Student: How does a nanobody grip a helical surface where greasy side chains lie among charged ones? The target is a DUF982 domain-containing protein from Rhizobium.

Target sequence: MDWDATSAFTPVGLALRGQPAHRIVRTLGDAAYMLLKDWPSDDGEEYVTAVKACVDAISGEITPQQFWVAFLRAADEAGIAALTIVHR

Starting nanobody: QVQLVESGGGLVQAGGSLRLSCAASGFISDYARLYWYRQAPGKEREWVAAISSKSGSTRYADSVKGRFTISRDNAKNTVYLQMNSLKPEDTAVYYCNVLNVIGEGLVGAYWGQGTQVTVSA

A model of the two together, with the target as the first chain:
């Protein structure tokens, strides 16, 4: 089962350290992709919680909102600034 | 598509050991996370152990630390769970899970059918 764009939320731009461009997160799939492929570290407490939340949300054990909260905490832990994209 | 098949479950007395295997077929990305979960009757499914596909780093639930070891044989596309010092509360159906990167912005979760582990007092 893939996890793509079933939950609506406002797109978020992420400012990774050392990156000139923001990464745009439009779906929970985008967020999960960043956690797995592009995260600066894989050993933070909030990071581990967010990855577990991915599995739980896909499995229906938690809501997409609960995953989103865990994701943003992991971003904060990693020093990644999150900006709401309201017009782009 | 990823298909997962668990094996190695069975009946064992408390204090004993079992080794579970999870054979994967299909493509698993270097960025995947591989897990063992378990679910006892009447209880919620709980996370047990995790291994990162790329780094090989491992993590464990507090209830199994020091007793269980997750490992992976990349050449065989197989994940293992070595379970030692088994207790009756370890009785559950054990599930293998892969959180896989399928493409940009596309992540999928795949589950095996589970293997029963029963630990008698």
């Amino acid at each position: 089962m893939d996890w793509d764009a079933t939950s609506a939320f406002t797109p978020v731009g992420l400012a990774l350290r050392g990156q000139p461009a923001h990464r745009i997160v439009r779906t929970l799939g985008d967020a999960a992709y960043m956690l797995l492929k592009d995260w600066p570290s894989d050993d933070g407490e909030e990071y581990v919680t967010a990855v577990k939340a991915c599995v739980d949300a896909i499995s229906g054990e938690i809501t997409p909102q609960q995953f989103w909260v865990a994701f943003l905490r992991a971003a904060d832990e990693a020093g990644i600034a999150a900006l709401t994209i309201v017009h782009r | 598509q990823v298909q997962l098949v668990e094996s190695g479950g069975g009946l064992v007395q408390a204090g004993g050991s079992l080794r579970l295997s999870c054979a994967a077929s299909g493509f698993i990305s270097d960025y995947a996370r591989l897990y063992w979960y378990r679910q006892a009757p009447g209880k919620e499914r709980e996370w047990v152990a995790a291994i990162s596909s790329k780094s090989g780093s491992t993590r464990y639930a507090d209830s199994v630390k020091g007793r269980f070891t997750i490992s992976r044989d990349n050449a065989k596309n197989t994940v293992y769970l070595q379970m030692n010092s088994l207790k009756p509360e370890d009785t559950a159906v054990y599930y293998c899970n892969v959180l896989n990167v399928i493409g940009e912005g596309l992540v999928g979760a795949y589950w095996g059918q589970g293997t029963q582990v029963t630990v008698s007092a």

Tutor: It has to cover the nonpolar groups without stranding the charges away from water. Numbering runs sequentially along each chain, with no antibody scheme. At the start, CDR3 lies over the target's Tyr33, Leu36, Val55 and Ile58, CDR1 reaches its Lys37 and Tyr47, CDR2 meets its Asp42, and framework aromatics touch its Lys52 and Val55. All structures and outcomes here are a model's predictions, plausible but unverified by measurement.

Student: Should V101P with E104G go into the affinity-maturation round?

Tutor: No; the pair is predicted to undermine binding. In the starting CDR3, Val101 rests on the target's Tyr33 and Leu36, and Glu104 on that same tyrosine. The variant has no reliable placement. A rigid proline and a flexible glycine may reshape the loop, but their effects can't be separated. The starting design remains the baseline.

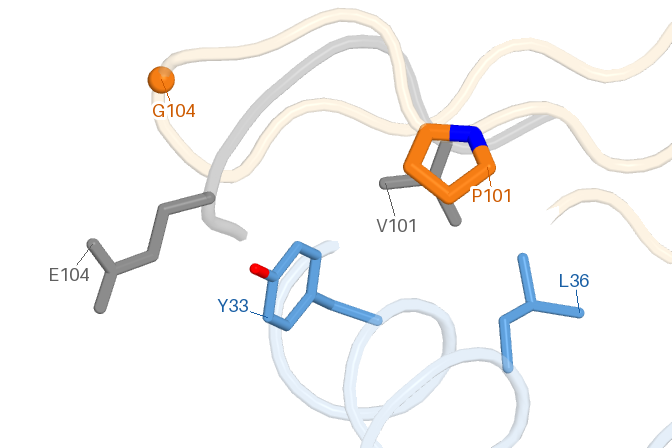
V101P and E104G near the target's Tyr33 and Leu36, with old side chains gray, new ones orange and target residues blue. These views use one predicted model apiece and draw its polar contacts as dashes; the text follows the consensus of the predictions, so the two can differ.

Student: What's the likely effect of L106E with A109L?

Tutor: A predicted gain in binding, so this becomes the baseline. In CDR3, Leu106 lies against the target's Asp4, whereas Glu106 only grazes its Tyr33. Leu109 keeps alanine's contact with the target's Ile58 and adds Val55. That extra nonpolar cover may outweigh two lost hydrogen bonds, from the backbone at 109 to the target's Met1 and from framework Trp111 to its Ser59, though neither substitution is isolated.

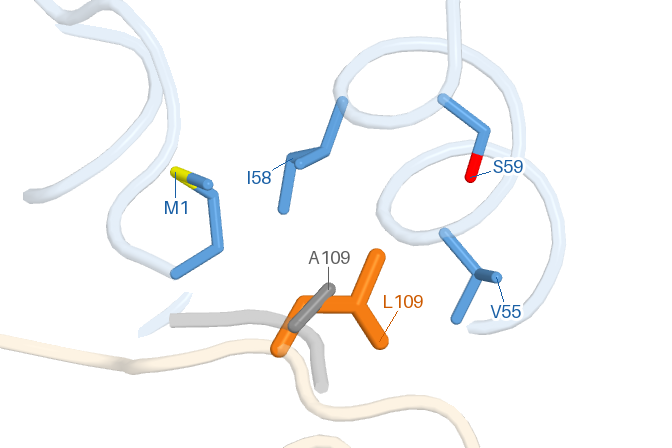
A109L beside the target's Met1, Val55, Ile58 and Ser59.

Student: Hypothetically, would N100T with L109V make binding worse or better?

Tutor: Better, the model predicts, and both carry forward. CDR3 position 100 just brushes the target's Leu36 either way. Val109 gives up the target's Val55 but keeps Ile58, and the binder's Trp111 regains its hydrogen bond to the target's Ser59. That bond could help, or threonine could steady the loop.

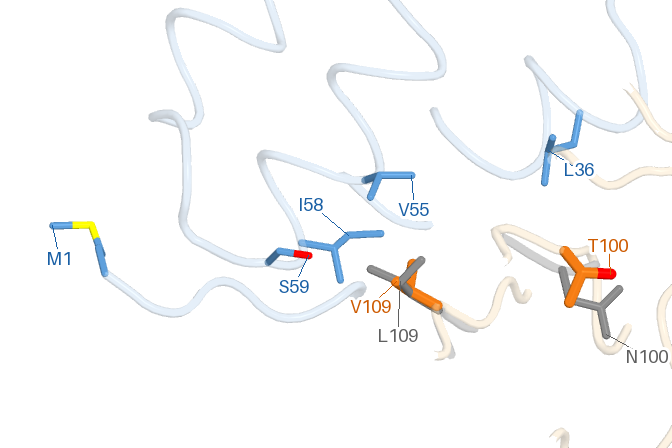
L109V and N100T with the target's Leu36, Val55, Ile58 and Ser59.

Student: True or false: S57N would boost affinity.

Tutor: False; predicted affinity stays level. In CDR2, Ser57 skims the target's Asp43, and asparagine skims both Asp42 and Asp43. Elsewhere, the binder's Arg45 gains a salt bridge to the target's Glu61, with no evident net benefit. The baseline stands.

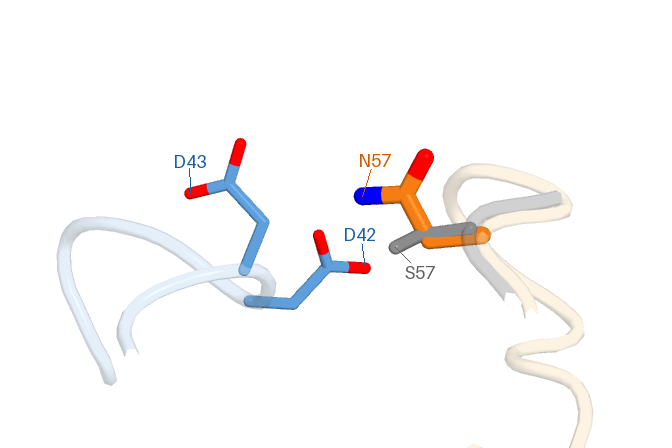
S57N next to the target's Asp42 and Asp43.

Student: Explain how N97Y with V101E changes binding.

Tutor: It severely erodes predicted binding, so both are dropped. Asn97, at the base of CDR3, hardly meets the target's Val55, while Val101 sits on its Tyr33 and Leu36. The model finds no convincing arrangement for the variant. Glutamate could be costly against that nonpolar surface, and tyrosine may crowd the loop's base.

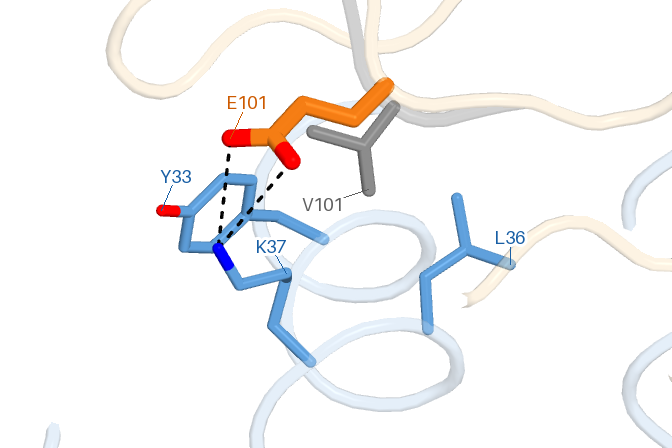
V101E with the target's Tyr33, Leu36 and Lys37.

Student: Should L99D with G103E go into the maturation round?

Tutor: No; it is expected to undermine binding badly. In CDR3, Leu99 bridges the target's Leu36 and Val55, and Gly103 grazes its Tyr33. The variant settles into no dependable pose. Burying aspartate would strip water from a charge without giving it a partner, a plausible cause, although losing glycine may also strain the loop.

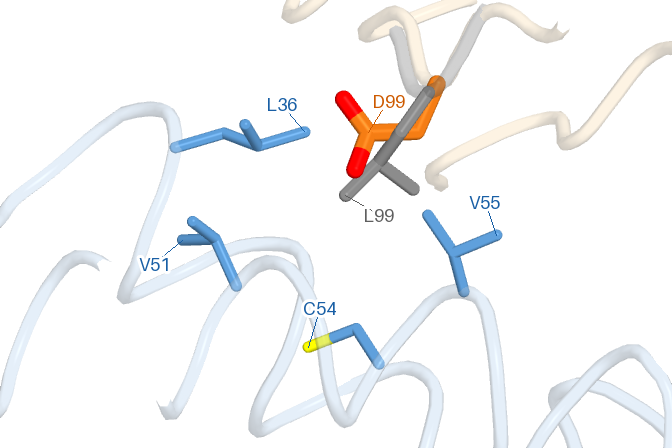
L99D, laid onto the earlier design's pose, among the target's Leu36, Val51, Cys54 and Val55.

Student: What's the likely effect of R33W?

Tutor: Likely a gain in binding, making this the new baseline. In CDR1, Arg33 hydrogen-bonds to the backbone of the target's Asp42 and touches its Val51. Tryptophan trades that bond for one to the target's Tyr47, and lies against Tyr47, Val48 and Val51. This substitution comes alone, so it earns the credit. Its broad ring presumably covers the nonpolar patch better while still offering a hydrogen-bond donor.

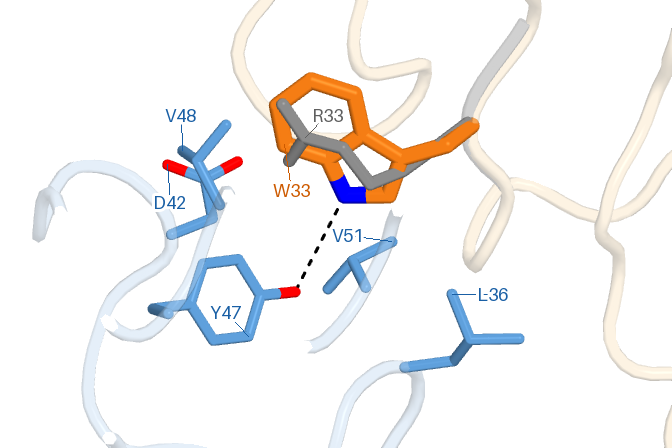
R33W with the target's Asp42, Tyr47, Val48 and Val51.

Student: Would S57N with I102V make binding worse or better?

Tutor: Neither, by prediction. Ser57 has no lasting target contact in this baseline, while Asn57 hydrogen-bonds to the backbone of the target's Asp42 and leans on Asp43. CDR3 position 102 stays clear of the target with either residue. The new bond may merely replace one to water, and neither substitution is kept.

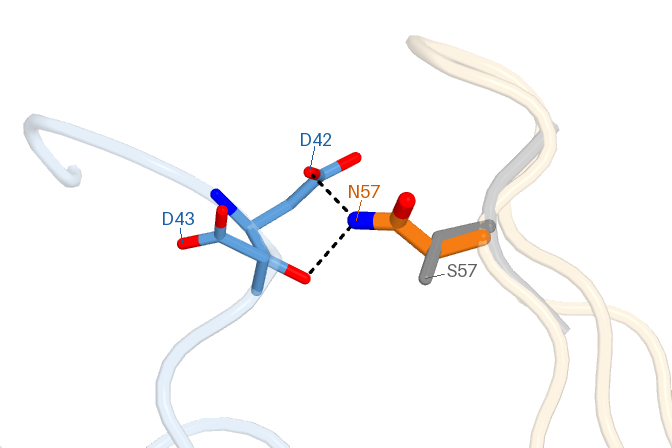
S57N beside the target's Asp42 and Asp43.

Student: True or false: V101T with E106D would boost affinity.

Tutor: False; computed affinity holds steady, as does the baseline. Thr101 keeps valine's contacts with the target's Tyr33 and Leu36, probably because it has nearly the same branched shape. Asp106, like glutamate, only skims that tyrosine. The binder's Val107 slips off the target's Leu36 at no apparent net cost.

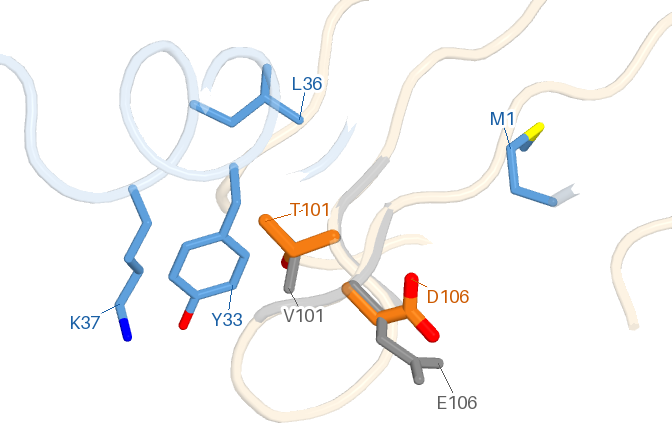
V101T and E106D near the target's Tyr33, Leu36 and Lys37.

Student: Briefly, how does N97Q with V101N change binding?

Tutor: It sharply erodes modelled binding and is discarded. Position 97 remains at the fringe of the target's Val55, but Asn101 only brushes the Tyr33 and Leu36 that valine covers. The binder's Tyr35 and Tyr37 also leave the target's Val55, and Tyr37 loses its hydrogen bond to the target's Asp56. Since threonine is tolerated at 101, asparagine may lack the needed shape and nonpolar surface, though Gln97 could share the blame.

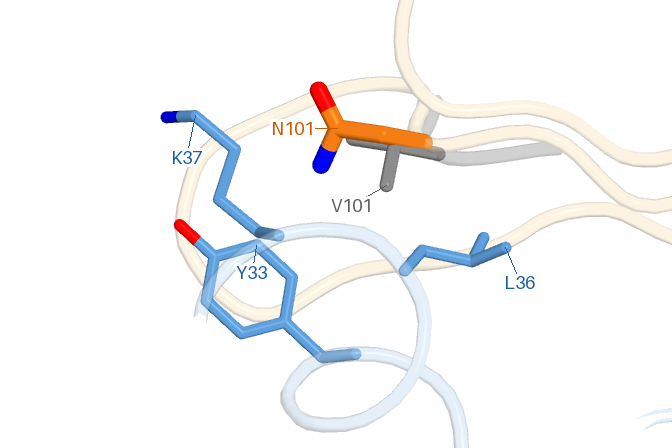
V101N with the target's Tyr33, Leu36 and Lys37.

Student: Should Y31Q with L99F go into the maturation round?

Tutor: Optional; predicted binding seems unaffected, so the baseline stays. In CDR1, Gln31 keeps tyrosine's contact with the target's Lys37 but loses Leu36. Phe99 retains the target's Leu36 and Val55 and adds Ala32, Val51 and Cys54. There appears to be room for a ring at 99, though a gain there might be offset at 31.

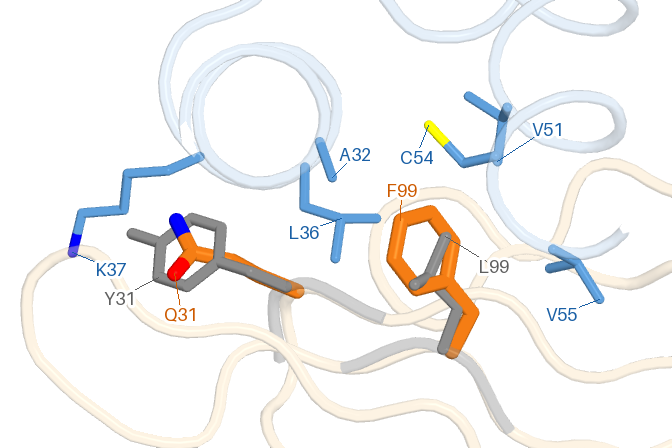
L99F and Y31Q with the target's Ala32, Leu36, Lys37, Val51, Cys54 and Val55.

Student: What's the likely effect of Y31F with V107L?

Tutor: Likely no real change in binding, and neither is adopted. Phe31 still touches the target's Leu36 and Lys37, suggesting the hydroxyl is dispensable. In CDR3, Leu107 keeps the target's Ala32 and Tyr33 but exchanges Leu36 for Trp3 and Gly29. The binder's Leu99 and Val109 also meet that tryptophan, yet the wider contact brings no predicted advantage.

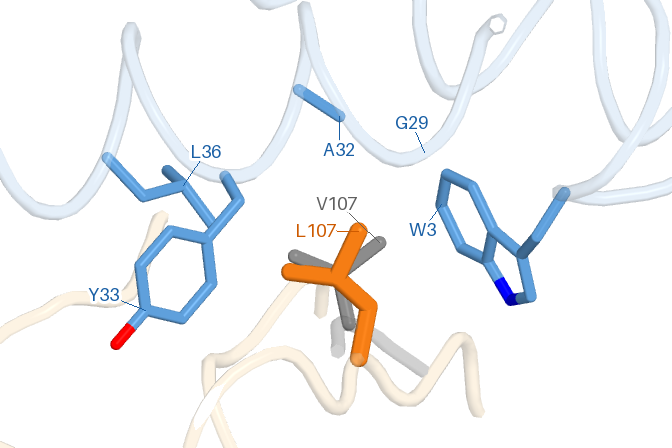
V107L among the target's Trp3, Gly29, Ala32, Tyr33 and Leu36.

Student: Hypothetically, would I102V alone make binding worse or better?

Tutor: Neither, in the model. Neither side chain holds a steady contact with the target, so trimming one carbon probably matters little. The baseline keeps isoleucine.

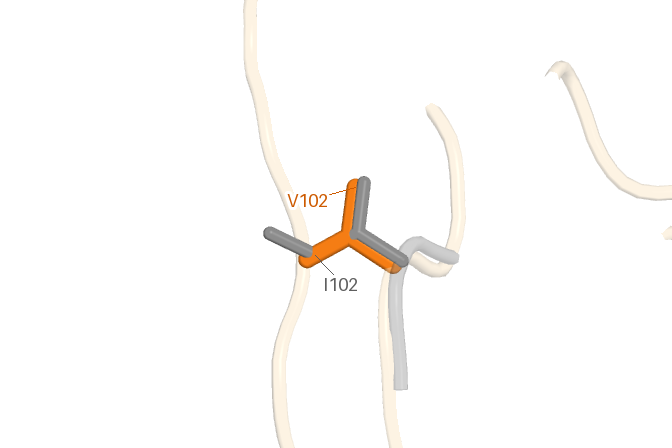
I102V, with no target residue close enough to be drawn.

Student: True or false: E106H with G108A would boost affinity.

Tutor: False; expected affinity is unchanged, and so is the baseline. Glu106 grazes the target's Tyr33, and histidine grazes that and Asp2. CDR3 position 108 makes no stable contact either way. The binder's Val109 picks up the target's Val55, and Trp111 settles against its Ser59, without a net gain. Position 106 seems not to need a negative charge.

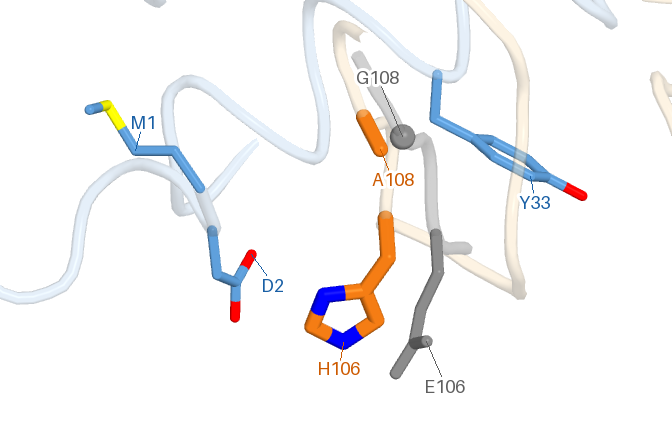
E106H and G108A near the target's Met1, Asp2 and Tyr33.

Student: How does S57N with V109L change binding?

Tutor: It boosts predicted binding and becomes the baseline. Where Ser57 has no steady contact, Asn57 hydrogen-bonds to both the backbone and side chain of the target's Asp42 and rests on Asp43. Leu109 spans the target's Val55 and Ile58, while valine reaches only Ile58. Earlier variants with S57N come out level, and the earlier move from leucine to valine is part of a gain, so the benefit may depend on the combination and its surroundings.

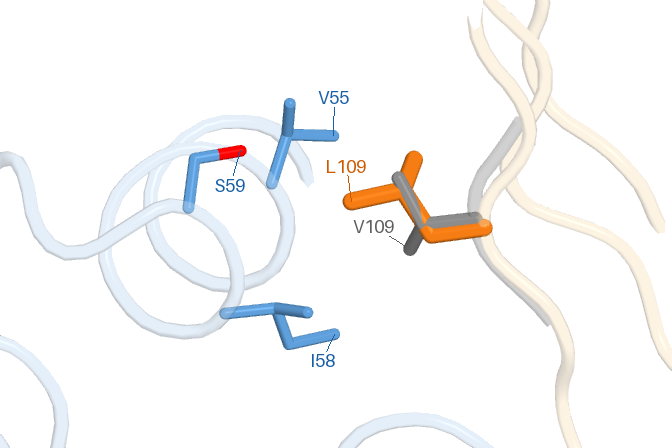
V109L against the target's Val55, Ile58 and Ser59.

Student: Should Y31E with L109W go into the maturation round?

Tutor: No; in the model it seems to undermine binding. Glu31 forms a salt bridge with the target's Lys37 but gives up tyrosine's contact with Leu36. Trp109 keeps the target's Val55 and Ile58 and adds Ser59, and the binder's Val107 gains the target's Trp3. These contacts don't readily explain the loss. An exposed salt bridge may be worth little, or tryptophan may be too bulky here.

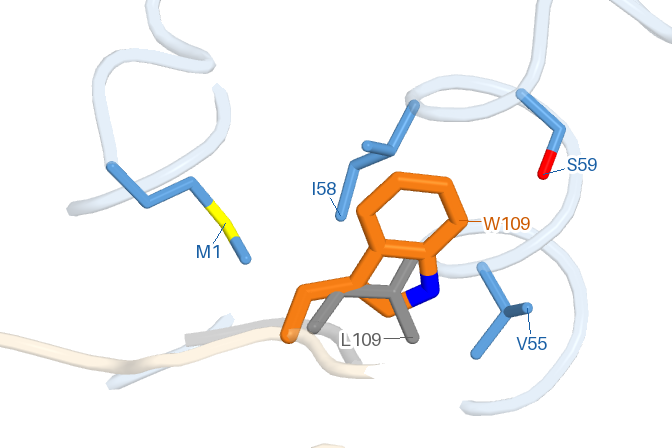
L109W with the target's Met1, Val55, Ile58 and Ser59.

Student: What's the likely effect of Y35K with S52A?

Tutor: Likely a loss in binding, so the baseline holds. CDR1's Tyr35 lies on the target's Lys52 and Val55, which lysine barely reaches, and the new charge may be repelled by Lys52. In CDR2, alanine lacks the hydroxyl that Ser52 bonds to the target's Asp42. The binder's Trp33 also loses the target's Val48, and framework Tyr37 loses both Val55 and its bond to Asp56. Either substitution could be loosening the interface.

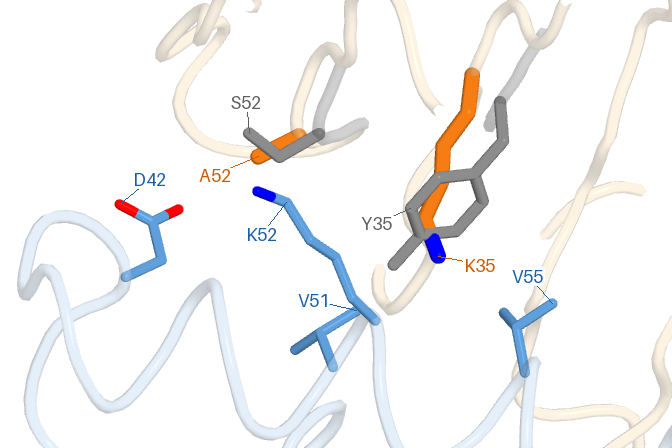
Y35K and S52A with the target's Asp42, Val51, Lys52 and Val55.

Student: Would S55N with V107I make binding worse or better?

Tutor: Neither is predicted, and the baseline is retained. In CDR2, Asn55 preserves serine's hydrogen bond to the target's Asp42 and packs against it too. Ile107 keeps the target's Ala32 and Tyr33 but loses Leu36. Both positions appear to accept similar chemistry.

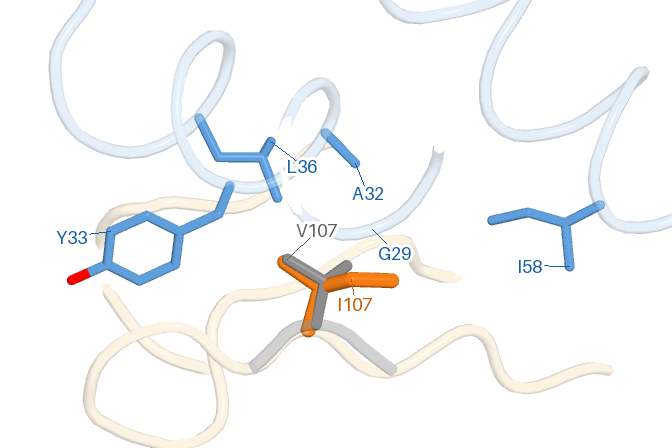
V107I near the target's Gly29, Ala32, Tyr33, Leu36 and Ile58.

Student: True or false: W33R with L109A would boost affinity.

Tutor: False; predicted affinity drops steeply, and both reversions are rejected. Arg33 touches the target's Leu36, Tyr47 and Val51, but loses tryptophan's hydrogen bond to Tyr47 and its contact with Val48. Ala109 keeps the target's Ile58 but lets go of Val55, and the binder's Asn57 loses its bond to the backbone of the target's Asp42. Reduced nonpolar cover at two sites is a plausible cause, consistent with the gain from R33W alone.

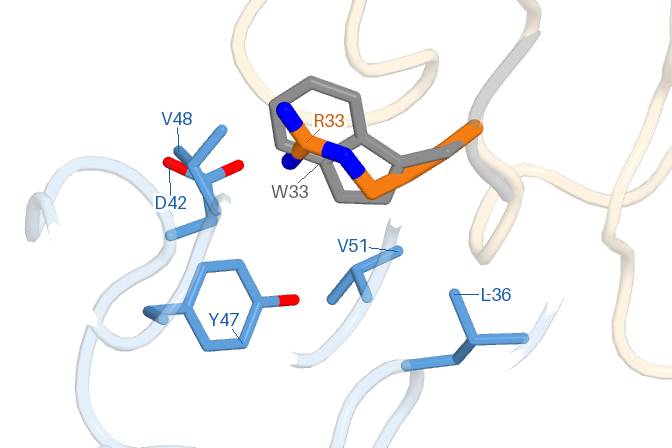
W33R with the target's Leu36, Asp42, Tyr47, Val48 and Val51.

Student: Which design is best overall?

Tutor: The one carrying R33W, S57N, N100T, L106E and A109L. It is predicted to bind far better than the start, with a confidently modelled interface.

Final nanobody: QVQLVESGGGLVQAGGSLRLSCAASGFISDYAWLYWYRQAPGKEREWVAAISSKSGNTRYADSVKGRFTISRDNAKNTVYLQMNSLKPEDTAVYYCNVLTVIGEGEVGLYWGQGTQVTVSA

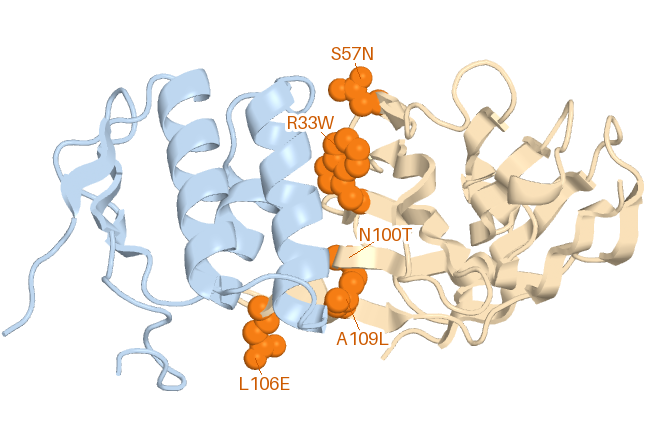
The whole final complex, with the target pale blue, the binder pale orange and side chains that differ from the start as orange spheres.

Student: So what does this target want from a binder?

Tutor: The predictions favor nonpolar cover for its helices, edged with hydrogen bonds. The clearest preference is tryptophan at binder position 33, against the target's Tyr47, Val48 and Val51. In CDR3, they favor leucine or phenylalanine at 99, a small branched valine or threonine at 101, an aliphatic residue at 107, and leucine or valine at 109. Together these cover the target's Ala32, Tyr33, Leu36, Val55 and Ile58.

Around that core, the best design keeps its own Tyr35 and Tyr37 on the target's Val55, and places small polar donors at 52, 55 and 57 around the target's Asp42. Its Arg59 pairs with the target's Glu45. Binder positions 102, 106 and 108 seem tolerant of the changes tried.

The predictions argue against charge at binder positions 35, 99 and 101, proline or asparagine at 101, larger residues at 97, and alanine or tryptophan at 109. Those warnings all come from paired substitutions, so each individual cause remains an inference.